Engineer: The binder covers a surface of peptide deformylase from Roseobacteraceae made of one helix, part of a strand and several loops, with hydrophobic side chains lying among charged ones.

The target sequence is: MAGVRSMIRTMREILTILEHPHPCLRTVCAPAKGEVNGLIRGMFDAMYRAPGRGLAAPQVGEPIRLFVMDPSWRDGLPDPRVFVNPEIVARQGHQVNEEACLSIPGTTRRLERARRVVLAYDGRNGRRQESFEGFVAAIVQHEVDHLDGVLILDHPQAA

The starting minibinder, 84 residues long, is: NKVLTTQEEFDRFERDFKAYVREFHNSDDEGQKEVFRRFARFIKRMAGGLPIDTDFTEEEILGMNQEELIAHMIYLYVALYFSD

This is the structural model for those sequences.
């Protein structure tokens, strides 16, 4: 057990998840342009290894507007998703969730988020819009915050 | 040499992945390792030469718990899905 499992899969490119107060976490990210598939693969690998349910590109040192998520893989329902140049275009309602951040180990915050969001993003066949609600909407808002240099530490604690 | 190019190909691949995941979760510990072996072979055949790391040894497979097996299955899926 010790050492064997950690050494079995050493052939992948391994991205380092940066930790607060690394300055990349405070960058307002530029639009993603060109081919990003290699970065996407590395970001998913980093997210699943952590483990996490979402990861934004500045967390791995790439200050571009890109995030990945898989909200339900640990519940037996993997659904890996990629959002290139995402923009929240509508927010409705309220919810409070406990949020943690892979870049701020050992910290949780109770945050108020919109209950529903509409996200615009670059899809394979052009710009798309998609609605998210509840827990998944909270992940989306969390990851979009990262693209604007906003951390869970910046939000007031909810009651 | 792209493996997936049309929306139908992407949708079929996603459907196939989800079927492997369902079988995985409906299997006992040994069955889960066997589903993983089959999925790795499936990705290897589809990859056609893309540099996707599918050649797991028995030692590596036997050393993985359920969460590690599923995480590696998902990684193989995304590695092919987002292959250039």
């Amino acid at each position: 057990m010790a050492g064997v499992r950690s050494m079995i899969r050493t052939m992948r490119e391994i991205l380092t998840i940066l930790e607060h107060p690394h300055p990349c976490l405070r960058t307002v990210c530029a639009p993603a342009k060109g081919e990003v598939n290699g970065l996407i693969r590395g970001m998913f690998d980093a997210m699943y290894r952590a483990p996490g349910r979402g990861l934004a590109a500045p967390q791995v040192g790439e200050p571009i507007r890109l995030f990945v998520m898989d909200p339900s893989w640990r519940d037996g329902l993997p659904d890996p998703r990629v959002f290139v140049n995402p923009e929240i275009v509508a927010r409705q309602g309220h919810q409070v969730n406990e949020e943690a951040c892979l870049s701020i180990p050992g910290t949780t915050r109770r945050l108020e988020r919109a209950r529903r969001v509409v996200l615009a993003y670059d899809g394979r066949n052009g710009r798309r819009q998609e609605s998210f609600e509840g827990f998944v909407a909270a992940i989306v808002q969390h990851e979009v915050d990262h693209l604007d240099g906003v951390l869970i530490l910046d939000h007031p604690q909810a009651a | 040499n792209k493996v997936l190019t049309t929306q139908e190909e992407f949708d079929r691949f996603e459907r196939d992945f989800k079927a492997y995941v369902r079988e995985f979760h409906n299997s006992d510990d040994e069955g889960q390792k066997e589903v993983f072996r089959r999925f790795a072979r499936f990705i290897k055949r589809m990859a056609g030469g893309l540099p996707i790391d599918t050649d797991f040894t028995e030692e590596e497979i036997l050393g993985m718990n359920q969460e590690e097996l599923i995480a590696h299955m998902i990684y193989l899926y995304v590695a092919l899905y987002f292959s250039d």

How does it sit on that surface?

Analyst: All structures and binding effects here are computed predictions, not experimental findings. The binder's fourth helix and tail lie against the target helix bearing F44 and Y48, and against the target loop from W73 to P80. Its first helix reaches that same loop and target R124.

Engineer: Let's compare each design with the parent sequence, meaning the best one so far. What does the binder mutation E67->Y do?

Analyst: It ranks lower, so glutamate stays. E67, in the fourth helix, forms a salt bridge with target R74, whereas the uncharged tyrosine finds no lasting partner. The binder also shifts, with its V78 gaining target R41 and its H72 leaving target R9. Giving up the R74 contact with nothing in its place may contribute.

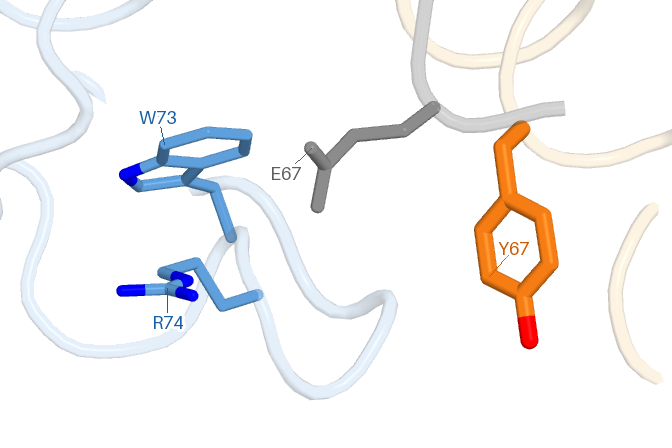
E67->Y near target W73 and R74, with the old side chain in gray, the new one in orange and target residues in blue. Each close-up shows one of several predicted models, with close polar atoms joined by dashes; only those that persist from model to model count as bonds in the text.

Engineer: What about F82->V, in the binder's tail?

Analyst: That is predicted to diminish binding sharply and is dropped. The phenylalanine rests against target N37, I40, F44 and V82, with backbone hydrogen bonds to N37 and R41. With valine, the binder cannot be placed reliably. A short, branched side chain probably cannot fill the space the ring occupies.

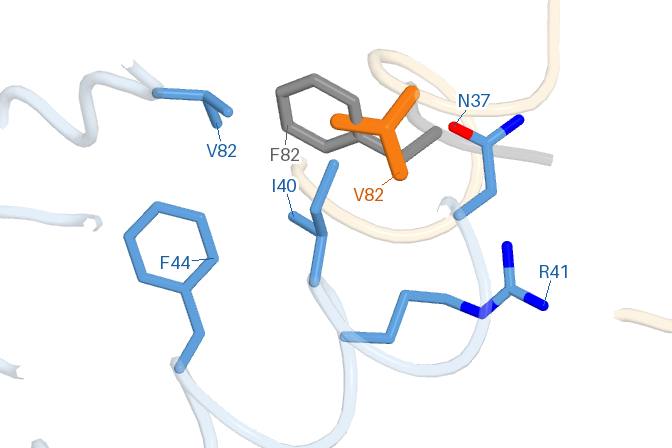
Binder F82->V with target N37, I40, R41, F44 and V82.

Engineer: How does Q7->M in the first helix fare?

Analyst: It ranks about the same, and glutamine stays. A hydrogen bond to target R124 gives way to packing against target N125. Elsewhere, binder V78 gains target R41, while binder H25 leaves target G76 and binder F82 loses its hydrogen bond to target N37. These changes may roughly cancel.

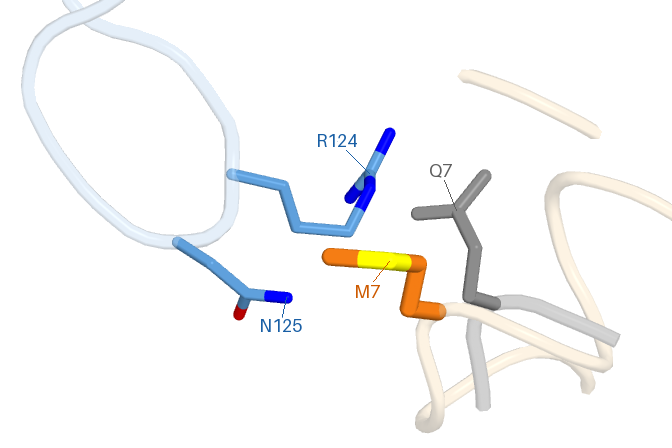
Q7->M beside target R124 and N125.

Engineer: And I70->S, in the fourth helix?

Analyst: This design ranks higher and becomes the parent sequence. Neither residue holds a steady contact with the target in this comparison. The binder repositions, and its H25, E67 and I74 part from target G76, R74 and W73, respectively. Those losses don't explain the gain, though a smaller, polar residue might let the helix settle differently.

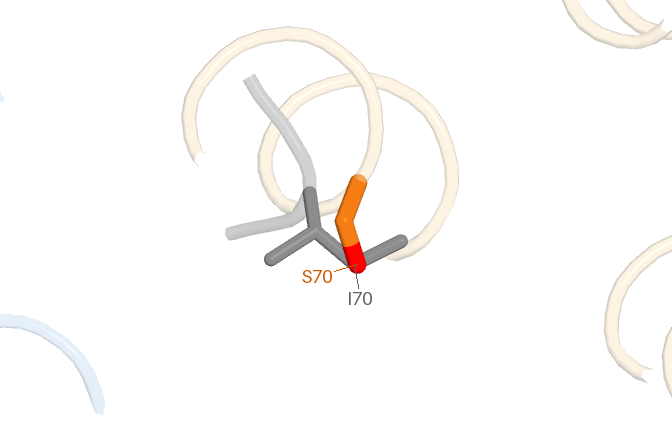
I70->S, with no target residue near enough to draw.

Engineer: Further along that helix, what happens with V78->A?

Analyst: It is predicted to destabilize the complex, so valine remains. V78 nestles among target M11, R41, F44 and P80, but alanine reaches only F44 and P80. The binder shifts and recovers the contacts lost with I70->S, yet loses others, including the hydrogen bond from its Y81 to target R124. A lone methyl group likely underfills this largely hydrophobic spot.

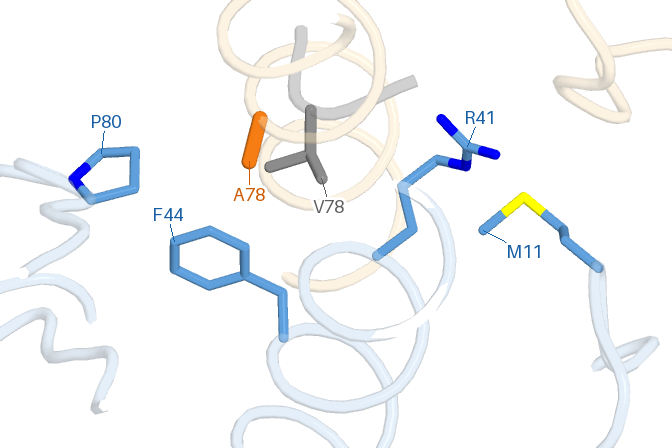
V78->A among target M11, R41, F44 and P80.

Engineer: What does Y75->M do on the same helix?

Analyst: It is predicted to boost binding and joins I70->S in the parent sequence. The tyrosine lies against target M7 and M11. Methionine keeps M7 and trades M11 for F44, D45 and Y48 on the target helix, so its flexible, nonpolar chain may fit there better than a rigid ring. Binder Q7 adds a hydrogen bond to target N125, and binder E67 and I74 regain target R74 and W73.

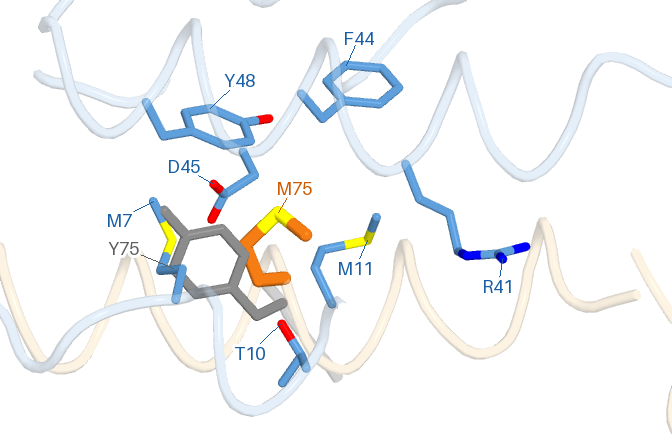
Y75->M with target M7, M11, F44, D45, Y48 and their neighbors.

Engineer: Back at binder position 67, how does E67->W compare?

Analyst: The ranking is essentially unchanged, and E67 is retained. Glutamate here touches target M1 and pairs with target R74. Tryptophan gives up M1 and the salt bridge but lies against R74, while binder E68 loses target G3. Keeping some contact with the arginine may be why it is tolerated where tyrosine is not, although the two have different parent sequences.

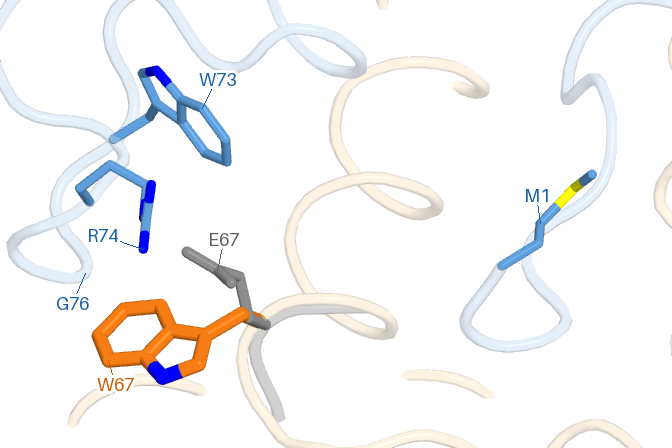
E67->W near target M1, W73, R74 and G76.

Engineer: What about I74->G, also in the fourth helix?

Analyst: Glycine is predicted to stabilize the complex and is carried forward. Isoleucine presses against target Y48, W73 and P78, while glycine only grazes Y48, P78 and P80. The new contacts come from the binder's first helix, where F17, V21 and F24 gain target P80, L77 and G76, respectively.

Removing bulk may let that helix close onto the target loop, outweighing glycine's usual cost to a helix. Target D79 also loses both an unfavorable approach from binder E14 and a salt bridge with binder K18, and binder F82 comes off target F44.

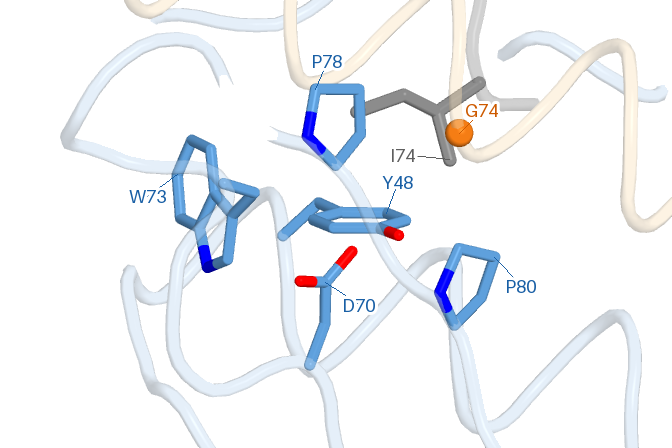
I74->G with target Y48, D70, W73, P78 and P80.

Engineer: And its neighbor, M73->L?

Analyst: That ranks level with the parent sequence and isn't adopted. Methionine only brushes target P78, and leucine sits more fully against it. Both are hydrophobic and similar in size, and the closer contact brings no clear advantage.

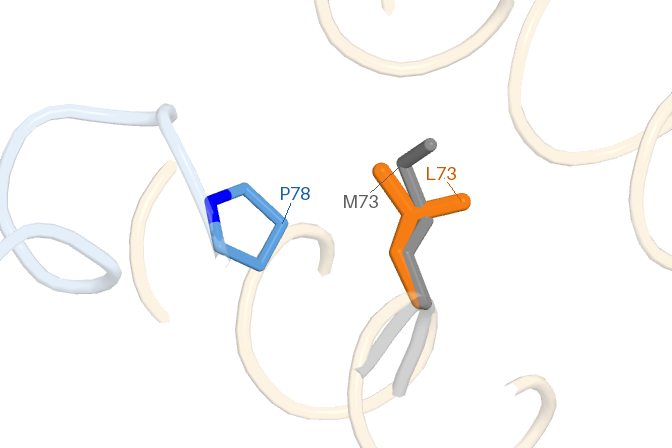
M73->L beside target P78.

Engineer: What comes of T5->Y, in the loop before the binder's first helix?

Analyst: Predicted binding hardly moves, so threonine stays. Neither side chain keeps in touch with the target, which suggests that the position is too far from the interface for an added ring to matter.

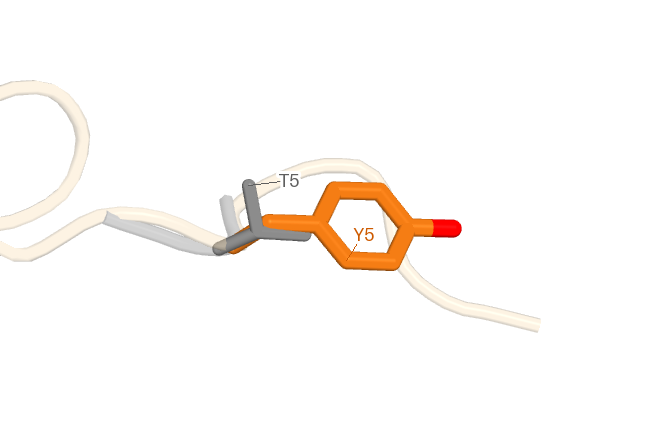
T5->Y, with no target residue within drawing range.

Engineer: How about A79->Y in the fourth helix?

Analyst: The two designs rank alike, and alanine is kept. It makes only glancing contact with target R41, whereas tyrosine leans against that arginine. There seems to be room for a large side chain here, but little reward for it.

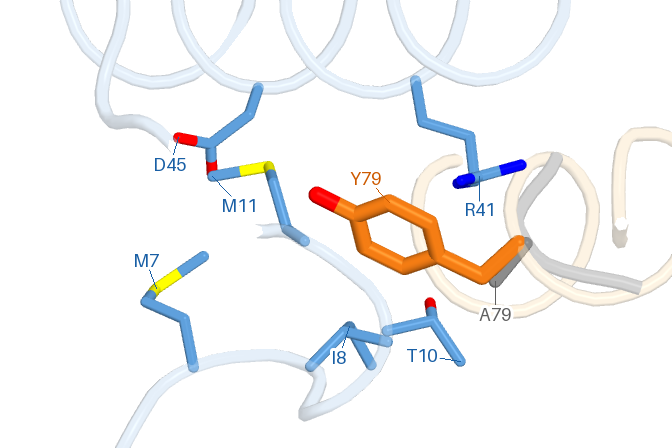
A79->Y with target M7, I8, T10, M11, R41 and D45.

Engineer: Near the start of that helix, what does E68->Q change?

Analyst: The predicted stability of the complex is much the same, so E68 remains. Faint contact with target G3 becomes packing against target V4. Glutamine keeps glutamate's shape without its charge, and with no salt bridge at stake, that charge probably matters little.

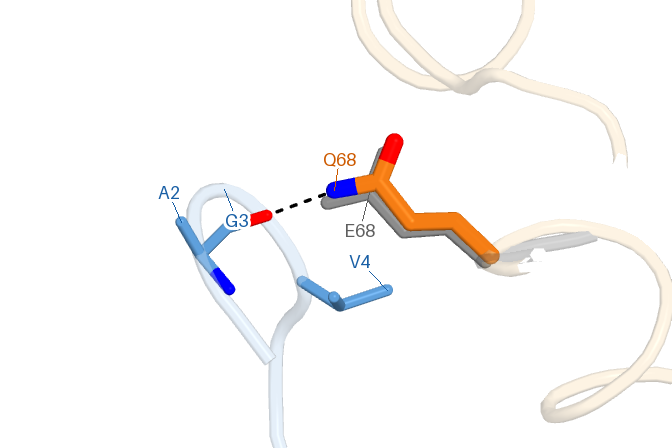
E68->Q near target A2, G3 and V4.

Engineer: What is the effect of D53->Y, in a binder loop?

Analyst: It ranks neither higher nor lower to any clear degree, and aspartate stays. D53 forms salt bridges with target R5 and R9 and also rests against R9. Tyrosine keeps only that packing. Salt bridges exposed to water often add little net stability, which could account for the tolerance.

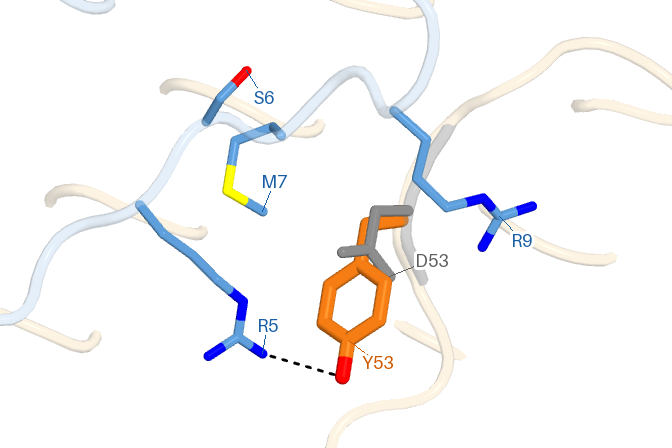
D53->Y with target R5, S6, M7 and R9.

Engineer: Returning to the binder's tail, how does F82->Y do?

Analyst: It is predicted to leave binding about unchanged, and phenylalanine is retained. Both rings contact target N37, I40 and V82, and the backbone hydrogen bond to target R41 persists. Set beside F82->V, this suggests that the site needs the bulk of a ring and can accommodate an extra hydroxyl.

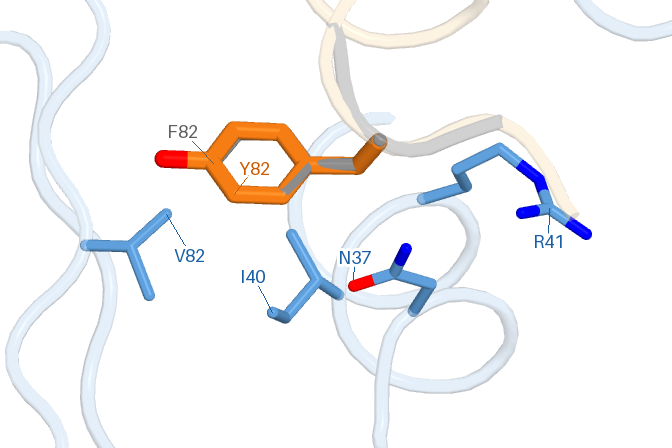
Binder F82->Y with target N37, I40, R41 and V82.

Engineer: What does Q7->M do in the current parent sequence?

Analyst: Again it ranks about the same and is left out. Glutamine now hydrogen-bonds to both target R124 and N125. Methionine simply lies against N125, while binder D11 picks up a salt bridge with target R124, which may compensate.

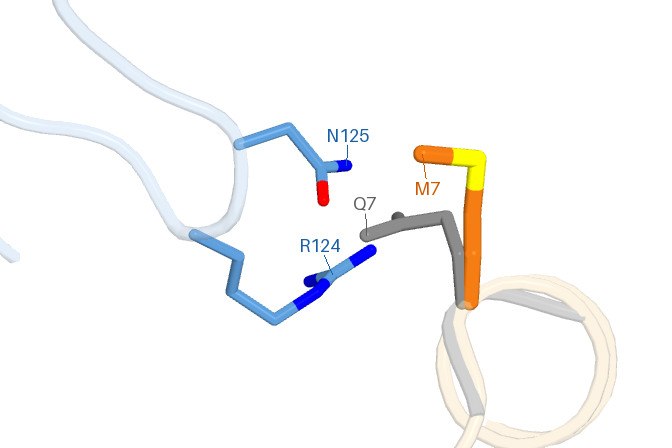
Q7->M alongside target R124 and N125.

Engineer: And H72->K, in the fourth helix?

Analyst: The ranking holds steady, so histidine stays. H72 rests on target V4 and M7, whereas lysine has no consistent partner, and binder M75 loses target M7 and I8. The contacts don't explain why those losses cost so little.

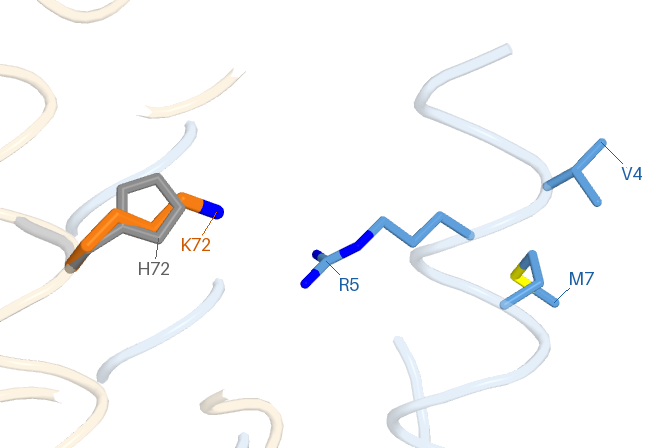
H72->K near target V4, R5 and M7.

Engineer: Which design is best overall?

Analyst: I70->S + I74->G + Y75->M, which ranks far higher than the start and has a confidently predicted interface. In this complex, binder S70 does form a hydrogen bond, to the backbone of target W73.

Its sequence is: NKVLTTQEEFDRFERDFKAYVREFHNSDDEGQKEVFRRFARFIKRMAGGLPIDTDFTEEEILGMNQEELSAHMGMLYVALYFSD

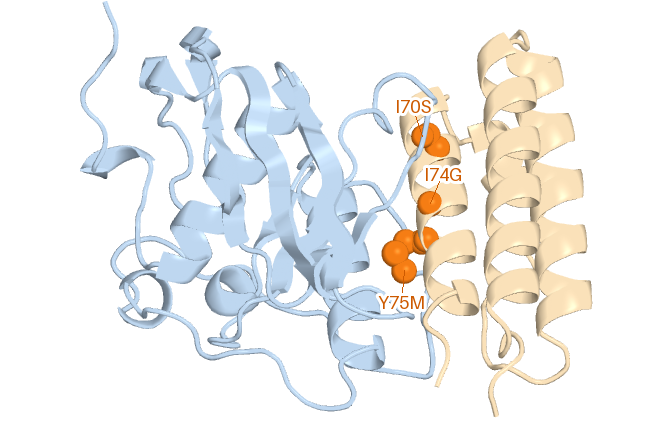
The whole final complex, with the target in pale blue, the binder in pale orange and side chains that differ from the start as orange spheres.

Engineer: So what does this target want from a binder?

Analyst: The predictions favor well-fitted hydrophobic side chains along the target helix from N37 to Y48. On the binder, that means flexible methionine over tyrosine at 75, valine over alanine at 78, and an aromatic ring at 82. They also favor small residues at binder positions 70 and 74, where serine and glycine may leave room for the binder's F17, V21 and F24 to meet the target loop from G76 to P80.

At binder position 67, glutamate or tryptophan can engage target R74. The mutations at binder positions 5, 7, 53, 68, 72, 73 and 79 make little difference, so an added contact alone is no sign of a better design. What the predictions argue against is tyrosine at 67, trimming 78 to alanine and, above all, replacing the ring at 82 with a side chain as short as valine.